# Nanobody replacements against a Mu transposase domain-containing protein

The target is a Mu transposase domain-containing protein from Dubosiella newyorkensis.

Target sequence: MEKEKDFLQALPDAQVRNLYRIPTLSVKVDPQCMISYKGNKYSVDPRHLGKKLDLQAYEGYLYLYDNTELAAVHAIADKKWNYQEEHYTALTVYALKDDSEEIRQLAKKNLKTIGDLYDERNDDQ

Starting nanobody, numbered sequentially along the chain: QVQLVESGGGLVQAEGSLRLSCLVSGDVPSPYVMGWYRQAPGKQREFVARIRPGGSTNYADSVRGRFTISKDNSKKTLYLQMGSLQPEDTAVYYCRLQSSGSYWGQGTQVTVSS

Every structure and outcome here is computed, and none is measured.

## Trial 1: Ser30Asn/Gln98Glu

Binder Ser30 in CDR1 rests against target Gln84, and Gln98 in CDR3 against target Leu70. The double replacement ranks better than the start and becomes the baseline.

The nanobody moves, with Glu98 still against Leu70 and Asn30 only grazing Gln84. These contacts do not explain the gain, and neither replacement can be credited alone.

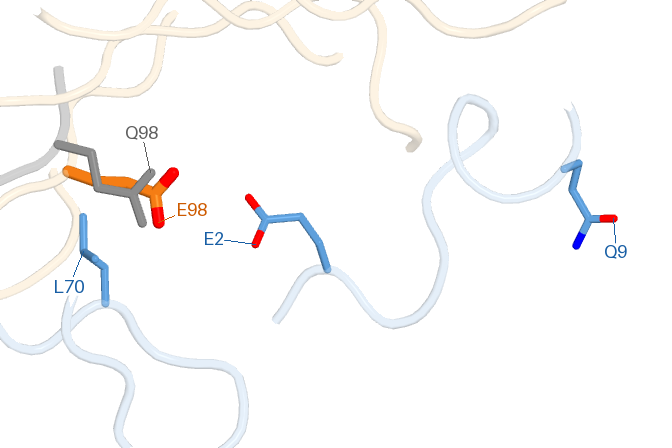
Gln98Glu, with the old side chain gray, the new one orange, and target Glu2, Gln9 and Leu70 blue. These views use one predicted model apiece and draw its polar contacts as dashes; the text goes by what most predictions agree on, which may be fewer bonds.

## Trial 2: Gly54Asn/Asn58Asp

In CDR2, Gly54 lightly contacts target Glu59 and Tyr61, while Asn58 has no consistent partner. Predicted binding is much weaker, so the baseline stands.

The variant cannot be placed reliably. The loop may need glycine's flexibility or tolerate the added charge poorly, but the two effects are not separated.

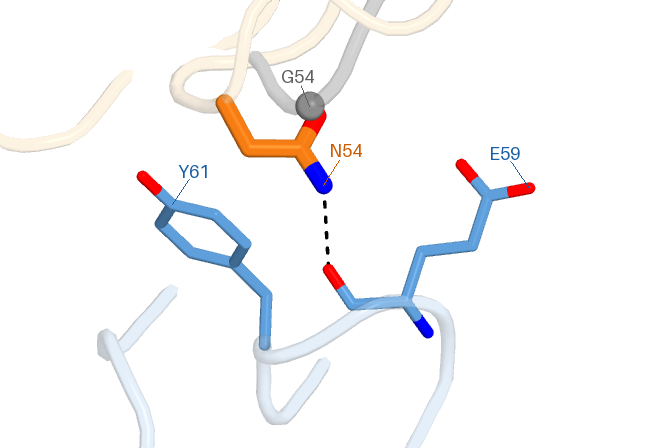
Gly54Asn beside target Glu59 and Tyr61.

## Trial 3: Ser99Tyr

Ser99 in CDR3 skims target Leu70, Ala71, Ala72 and Val73. Tyrosine ranks worse and is dropped.

It lies against target Glu86 and hydrogen-bonds to it, but the nanobody repositions and its Ser56 loses contact with target Tyr58. Accommodating the ring may cost more than the new bond returns.

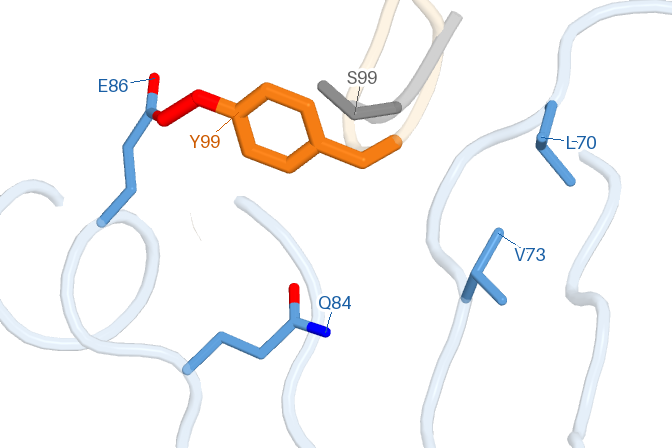
Ser99Tyr with target Leu70, Val73, Gln84 and Glu86.

## Trial 4: Ser99Val

The same serine, loosely touching target Leu70 through Val73, becomes valine. This is expected to reduce affinity, and serine stays.

In an altered pose, valine only brushes Leu70 and Ala71. It probably gives up polarity without gaining useful packing.

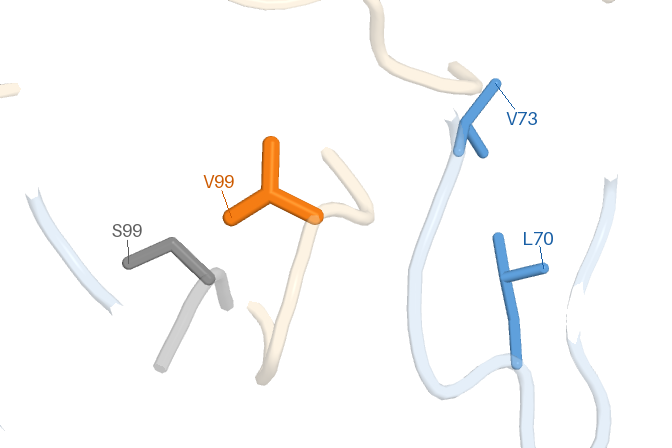
Ser99Val near target Leu70 and Val73.

## Trial 5: Arg96Tyr

Arg96 in CDR3 makes no lasting contact with the target. The variant ranks far below the baseline and is discarded.

No dependable complex emerges, so contacts cannot explain the loss. Arginine might support the loop's shape or the binder's charge balance.

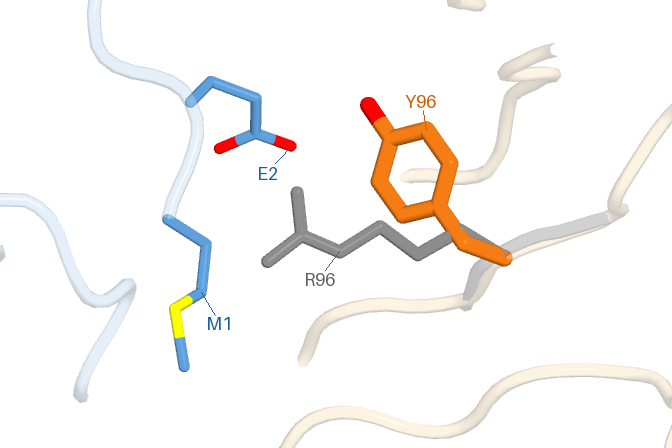
Arg96Tyr overlaid on the baseline pose, with target Met1 and Glu2.

## Trial 6: Pro31Leu/Pro53Ile

Pro31 in CDR1 nestles against target Tyr61, Val73 and His74, and Pro53 in CDR2 against target Tyr61 and Tyr63. Replacing both greatly weakens predicted binding, and both prolines remain.

The variant's placement is uncertain. Compact proline rings stack well on aromatic side chains and stiffen loops, and either benefit could be lost here.

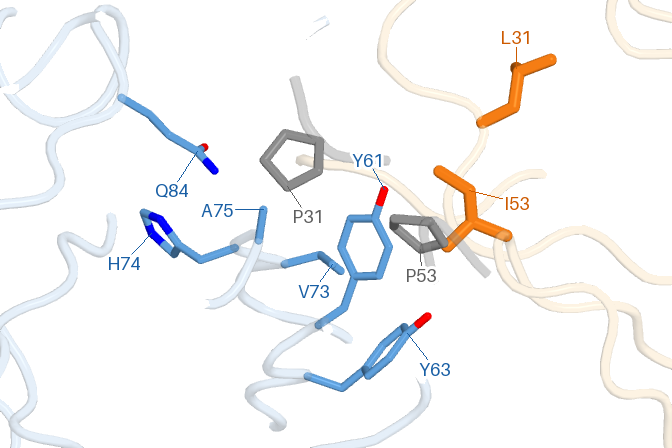
Pro31Leu/Pro53Ile among target Tyr61, Tyr63, Val73 and His74.

## Trial 7: Pro53Tyr/Gly55Asp

Binder Pro53 contacts target Tyr61 and Tyr63, while nearby Gly55 just reaches target Glu59. This pair ranks much worse and is not kept.

There is no trustworthy pose to inspect. Tyrosine could crowd the target's rings, or aspartate could repel Glu59.

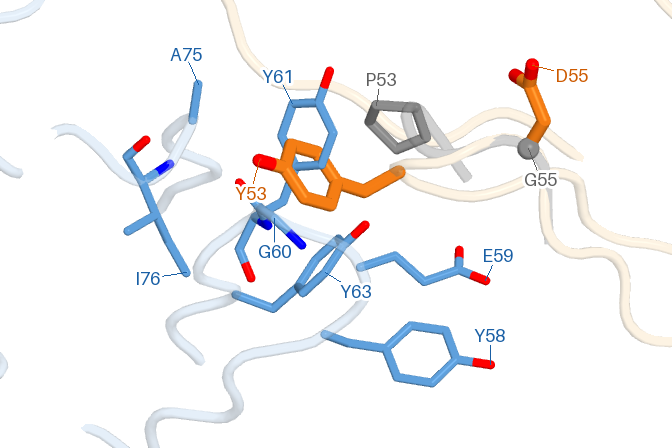
Pro53Tyr/Gly55Asp overlaid on the baseline pose, with target Glu59, Tyr61 and Tyr63.

## Trial 8: Arg52Phe

Arg52 in CDR2 lies along target Tyr58 and Tyr63. Predicted binding is essentially unchanged, and the baseline keeps arginine.

Phenylalanine meets target Leu19 and Tyr63. As the nanobody resettles, its Asn30 and Ser56 gain hydrogen bonds to target Glu86 and Tyr58, respectively. The two arrangements appear to be a roughly even trade.

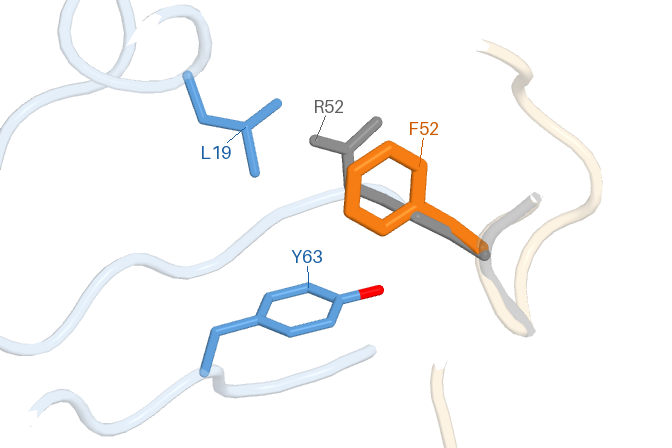
Arg52Phe with target Leu19 and Tyr63, the old binder overlaid on the new pose.

## Trial 9: Asn58Met

Binder Asn58, which lacks a stable target contact, now changes alone. Methionine is expected to reduce affinity sharply and is rejected.

It makes only glancing contact with target Leu11 and Pro12, and the binder is displaced. Asparagine may help shape CDR2, which would also fit the result of Gly54Asn/Asn58Asp.

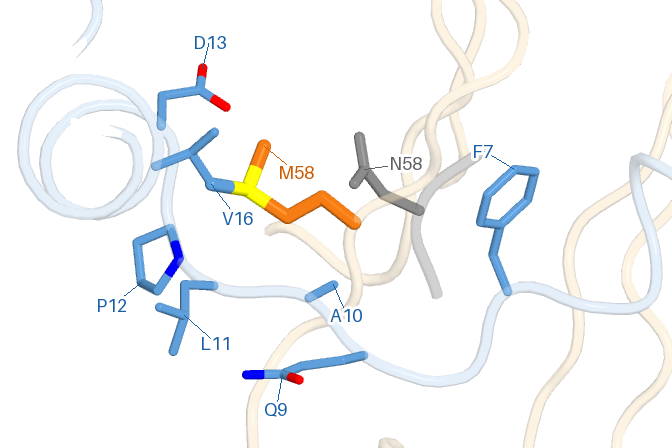
Asn58Met near target Leu11, Pro12 and Val16.

## Trial 10: Gly101Tyr

Gly101 in CDR3 has only a faint contact with target Leu70. With tyrosine, predicted binding is stronger, and the replacement joins the baseline.

The pose adjusts, and Tyr101 hydrogen-bonds to target Asp45 and Arg47 while leaning on Arg47. A ring tipped with a hydroxyl probably suits this charged patch by offering both packing surface and polar bonds.

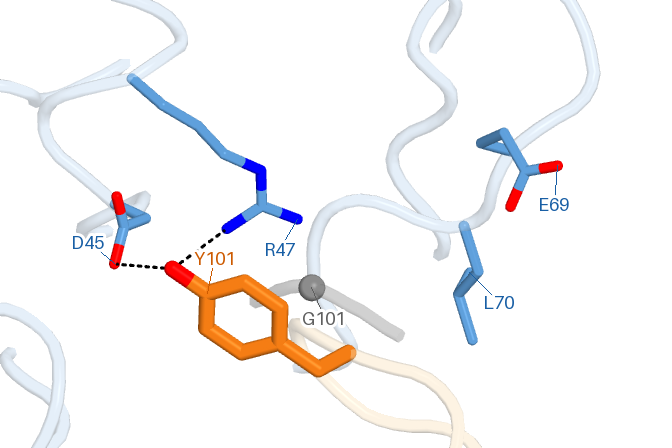
Gly101Tyr with target Asp45, Arg47, Glu69 and Leu70.

## Trial 11: Ser99Arg

In this baseline, binder Ser99 grazes target Leu70, Ala71, Ala72 and Glu86. Arginine ranks better and is carried forward.

It lies against target Gln84 and Glu86, forming a hydrogen bond to the first and a salt bridge with the second. The nanobody moves so that its Val33 gains contact with target Tyr63 and Leu70, and its Glu98 with Leu70, while its Ser100 loses a hydrogen bond to the target's Ala71 backbone. Reach combined with positive charge likely supplies what tyrosine and valine lack, although those were tried without Tyr101.

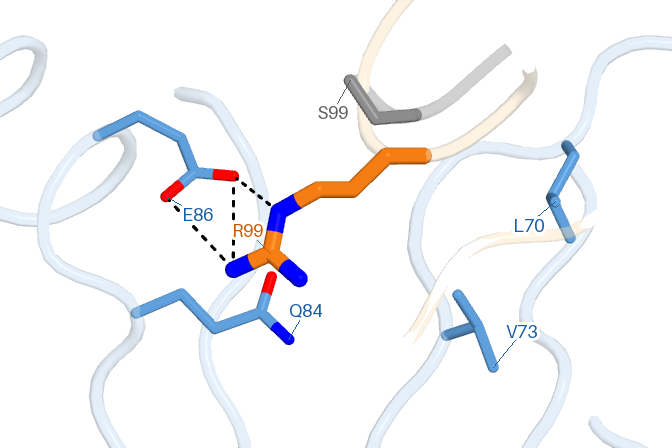
Ser99Arg with target Leu70, Val73, Gln84 and Glu86.

## Trial 12: Arg99Leu

Leucine replaces the binder arginine that engages target Gln84 and Glu86. Predicted binding is far weaker, so Arg99 stays.

Leu99 scarcely reaches target Leu70 and Glu86. Binder Asn30 picks up contact with Gln84 and a hydrogen bond to Glu86, but these do not compensate. The result suggests that the salt bridge matters and nonpolar bulk is no substitute.

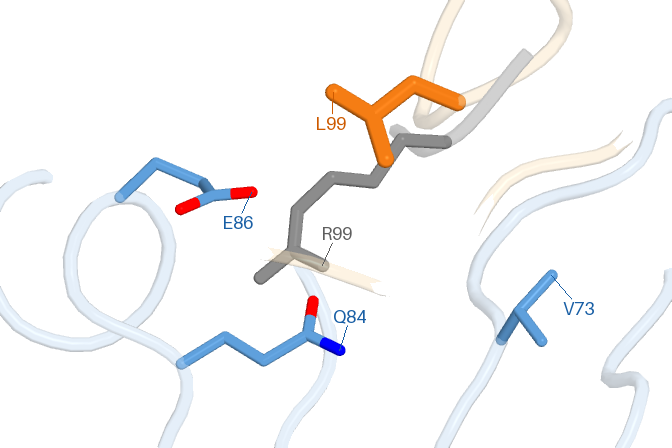
Arg99Leu beside target Val73, Gln84 and Glu86.

## Trial 13: Tyr59Phe

Binder Tyr59 in CDR2 has no persistent target partner. Removing its hydroxyl leaves the ranking about level, and the baseline is retained.

Although the pose changes, Phe59 also stays clear of the target, so the hydroxyl seems dispensable.

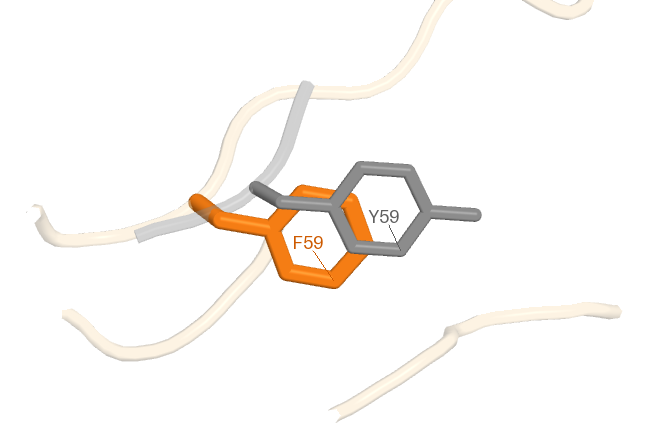
Tyr59Phe, with no target residue close enough to draw.

## Trial 14: Pro53Ala

Binder Pro53, seated against target Tyr61 and Tyr63, becomes alanine. Expected affinity hardly changes, and proline is kept.

With the binder repositioned, Ala53 still contacts Tyr61, and its backbone hydrogen-bonds to Tyr63. A small side chain apparently suffices. Isoleucine and tyrosine may be too bulky, but neither was tried alone.

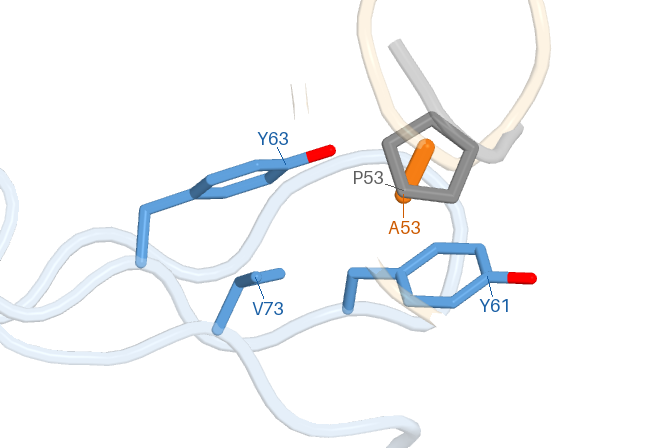
Pro53Ala with target Tyr61, Tyr63 and Val73.

## Trial 15: Pro31Phe

Binder Pro31 sits among target Tyr61, Val73 and His74. Phenylalanine ranks much worse and is set aside.

The larger ring keeps Tyr61 but exchanges Val73 and His74 for target Ala75 as the nanobody moves. This site probably favors proline's compact shape, its rigidity, or both.

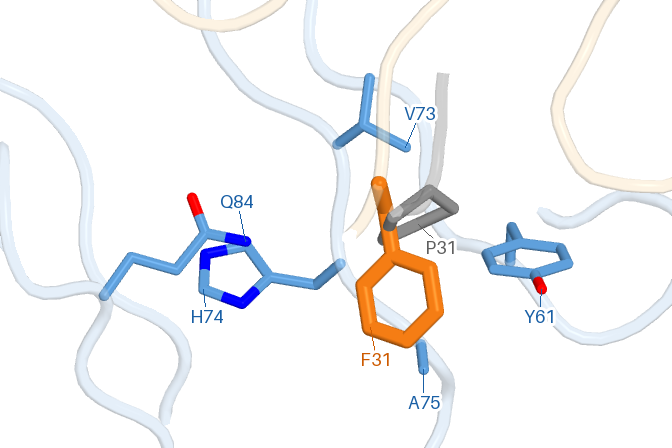
Pro31Phe among target Tyr61, Val73, His74 and Ala75.

## Trial 16: Tyr59Ser

Binder Tyr59, still without a regular target contact, now loses its whole ring. Predicted binding is about the same, and the baseline holds.

The pose differs, but serine finds no steady partner either, suggesting that this side chain contributes little to the interface.

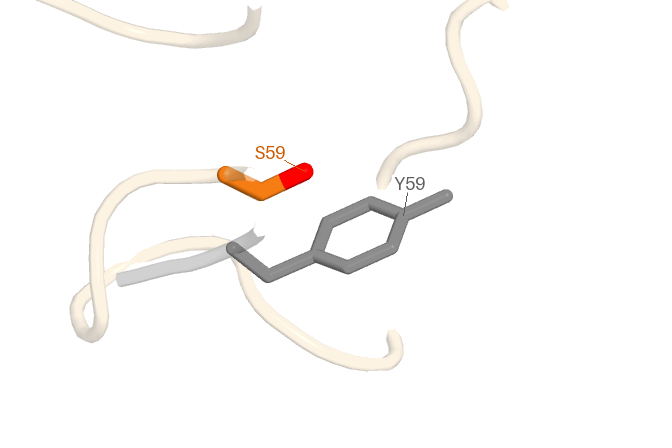
Tyr59Ser, with no target residue near enough to show.

## The final design and what the predictions favor

The best design carries Ser30Asn/Gln98Glu/Ser99Arg/Gly101Tyr. It ranks far better than the start, and its interface is predicted with confidence.

Final sequence: QVQLVESGGGLVQAEGSLRLSCLVSGDVPNPYVMGWYRQAPGKQREFVARIRPGGSTNYADSVRGRFTISKDNSKKTLYLQMGSLQPEDTAVYYCRLERSYSYWGQGTQVTVSS

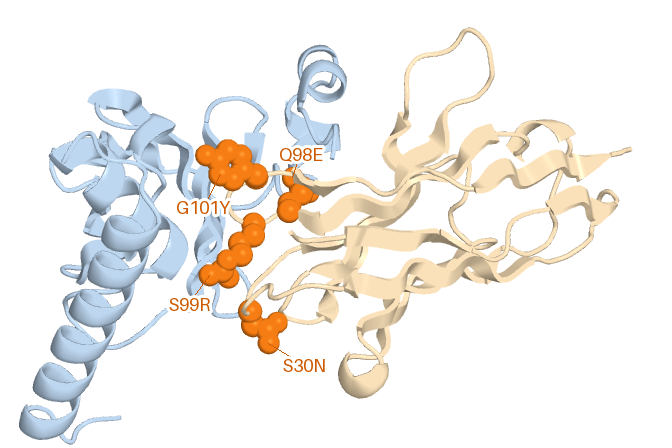
The final complex, with the target pale blue, the binder pale orange and the changed side chains as orange spheres.

The predictions favor long, polar side chains in CDR3: a positive arginine at 99 for target Gln84 and Glu86, and a hydrogen-bonding aromatic at 101 for target Asp45 and Arg47. Between them, binder Ser100 hydrogen-bonds to target Glu86 and His87 and, through its backbone, to Arg47. Binder Glu98 rests on target Leu70.

Against target Tyr61 and Tyr63, compact binder residues are favored: proline at 31 and proline or alanine at 53. Binder Arg52 also contacts Tyr63 and bonds to the target's Arg17 backbone, although phenylalanine ranks similarly.

Other modelled contacts come from positions never varied. Binder Val33 meets target Tyr63 and Leu70, and framework Tyr37, Arg45 and Trp104 gather around target Phe7. Binder Arg50 and Ser56 hydrogen-bond to the target's Val16 backbone and Glu59, respectively.

The predictions disfavor a large ring at binder position 31 and nonpolar or aromatic residues at 99. They also caution against treating residues without contacts as free to change: binder position 59 tolerates both replacements tried, whereas Asn58Met and Arg96Tyr greatly weaken predicted binding.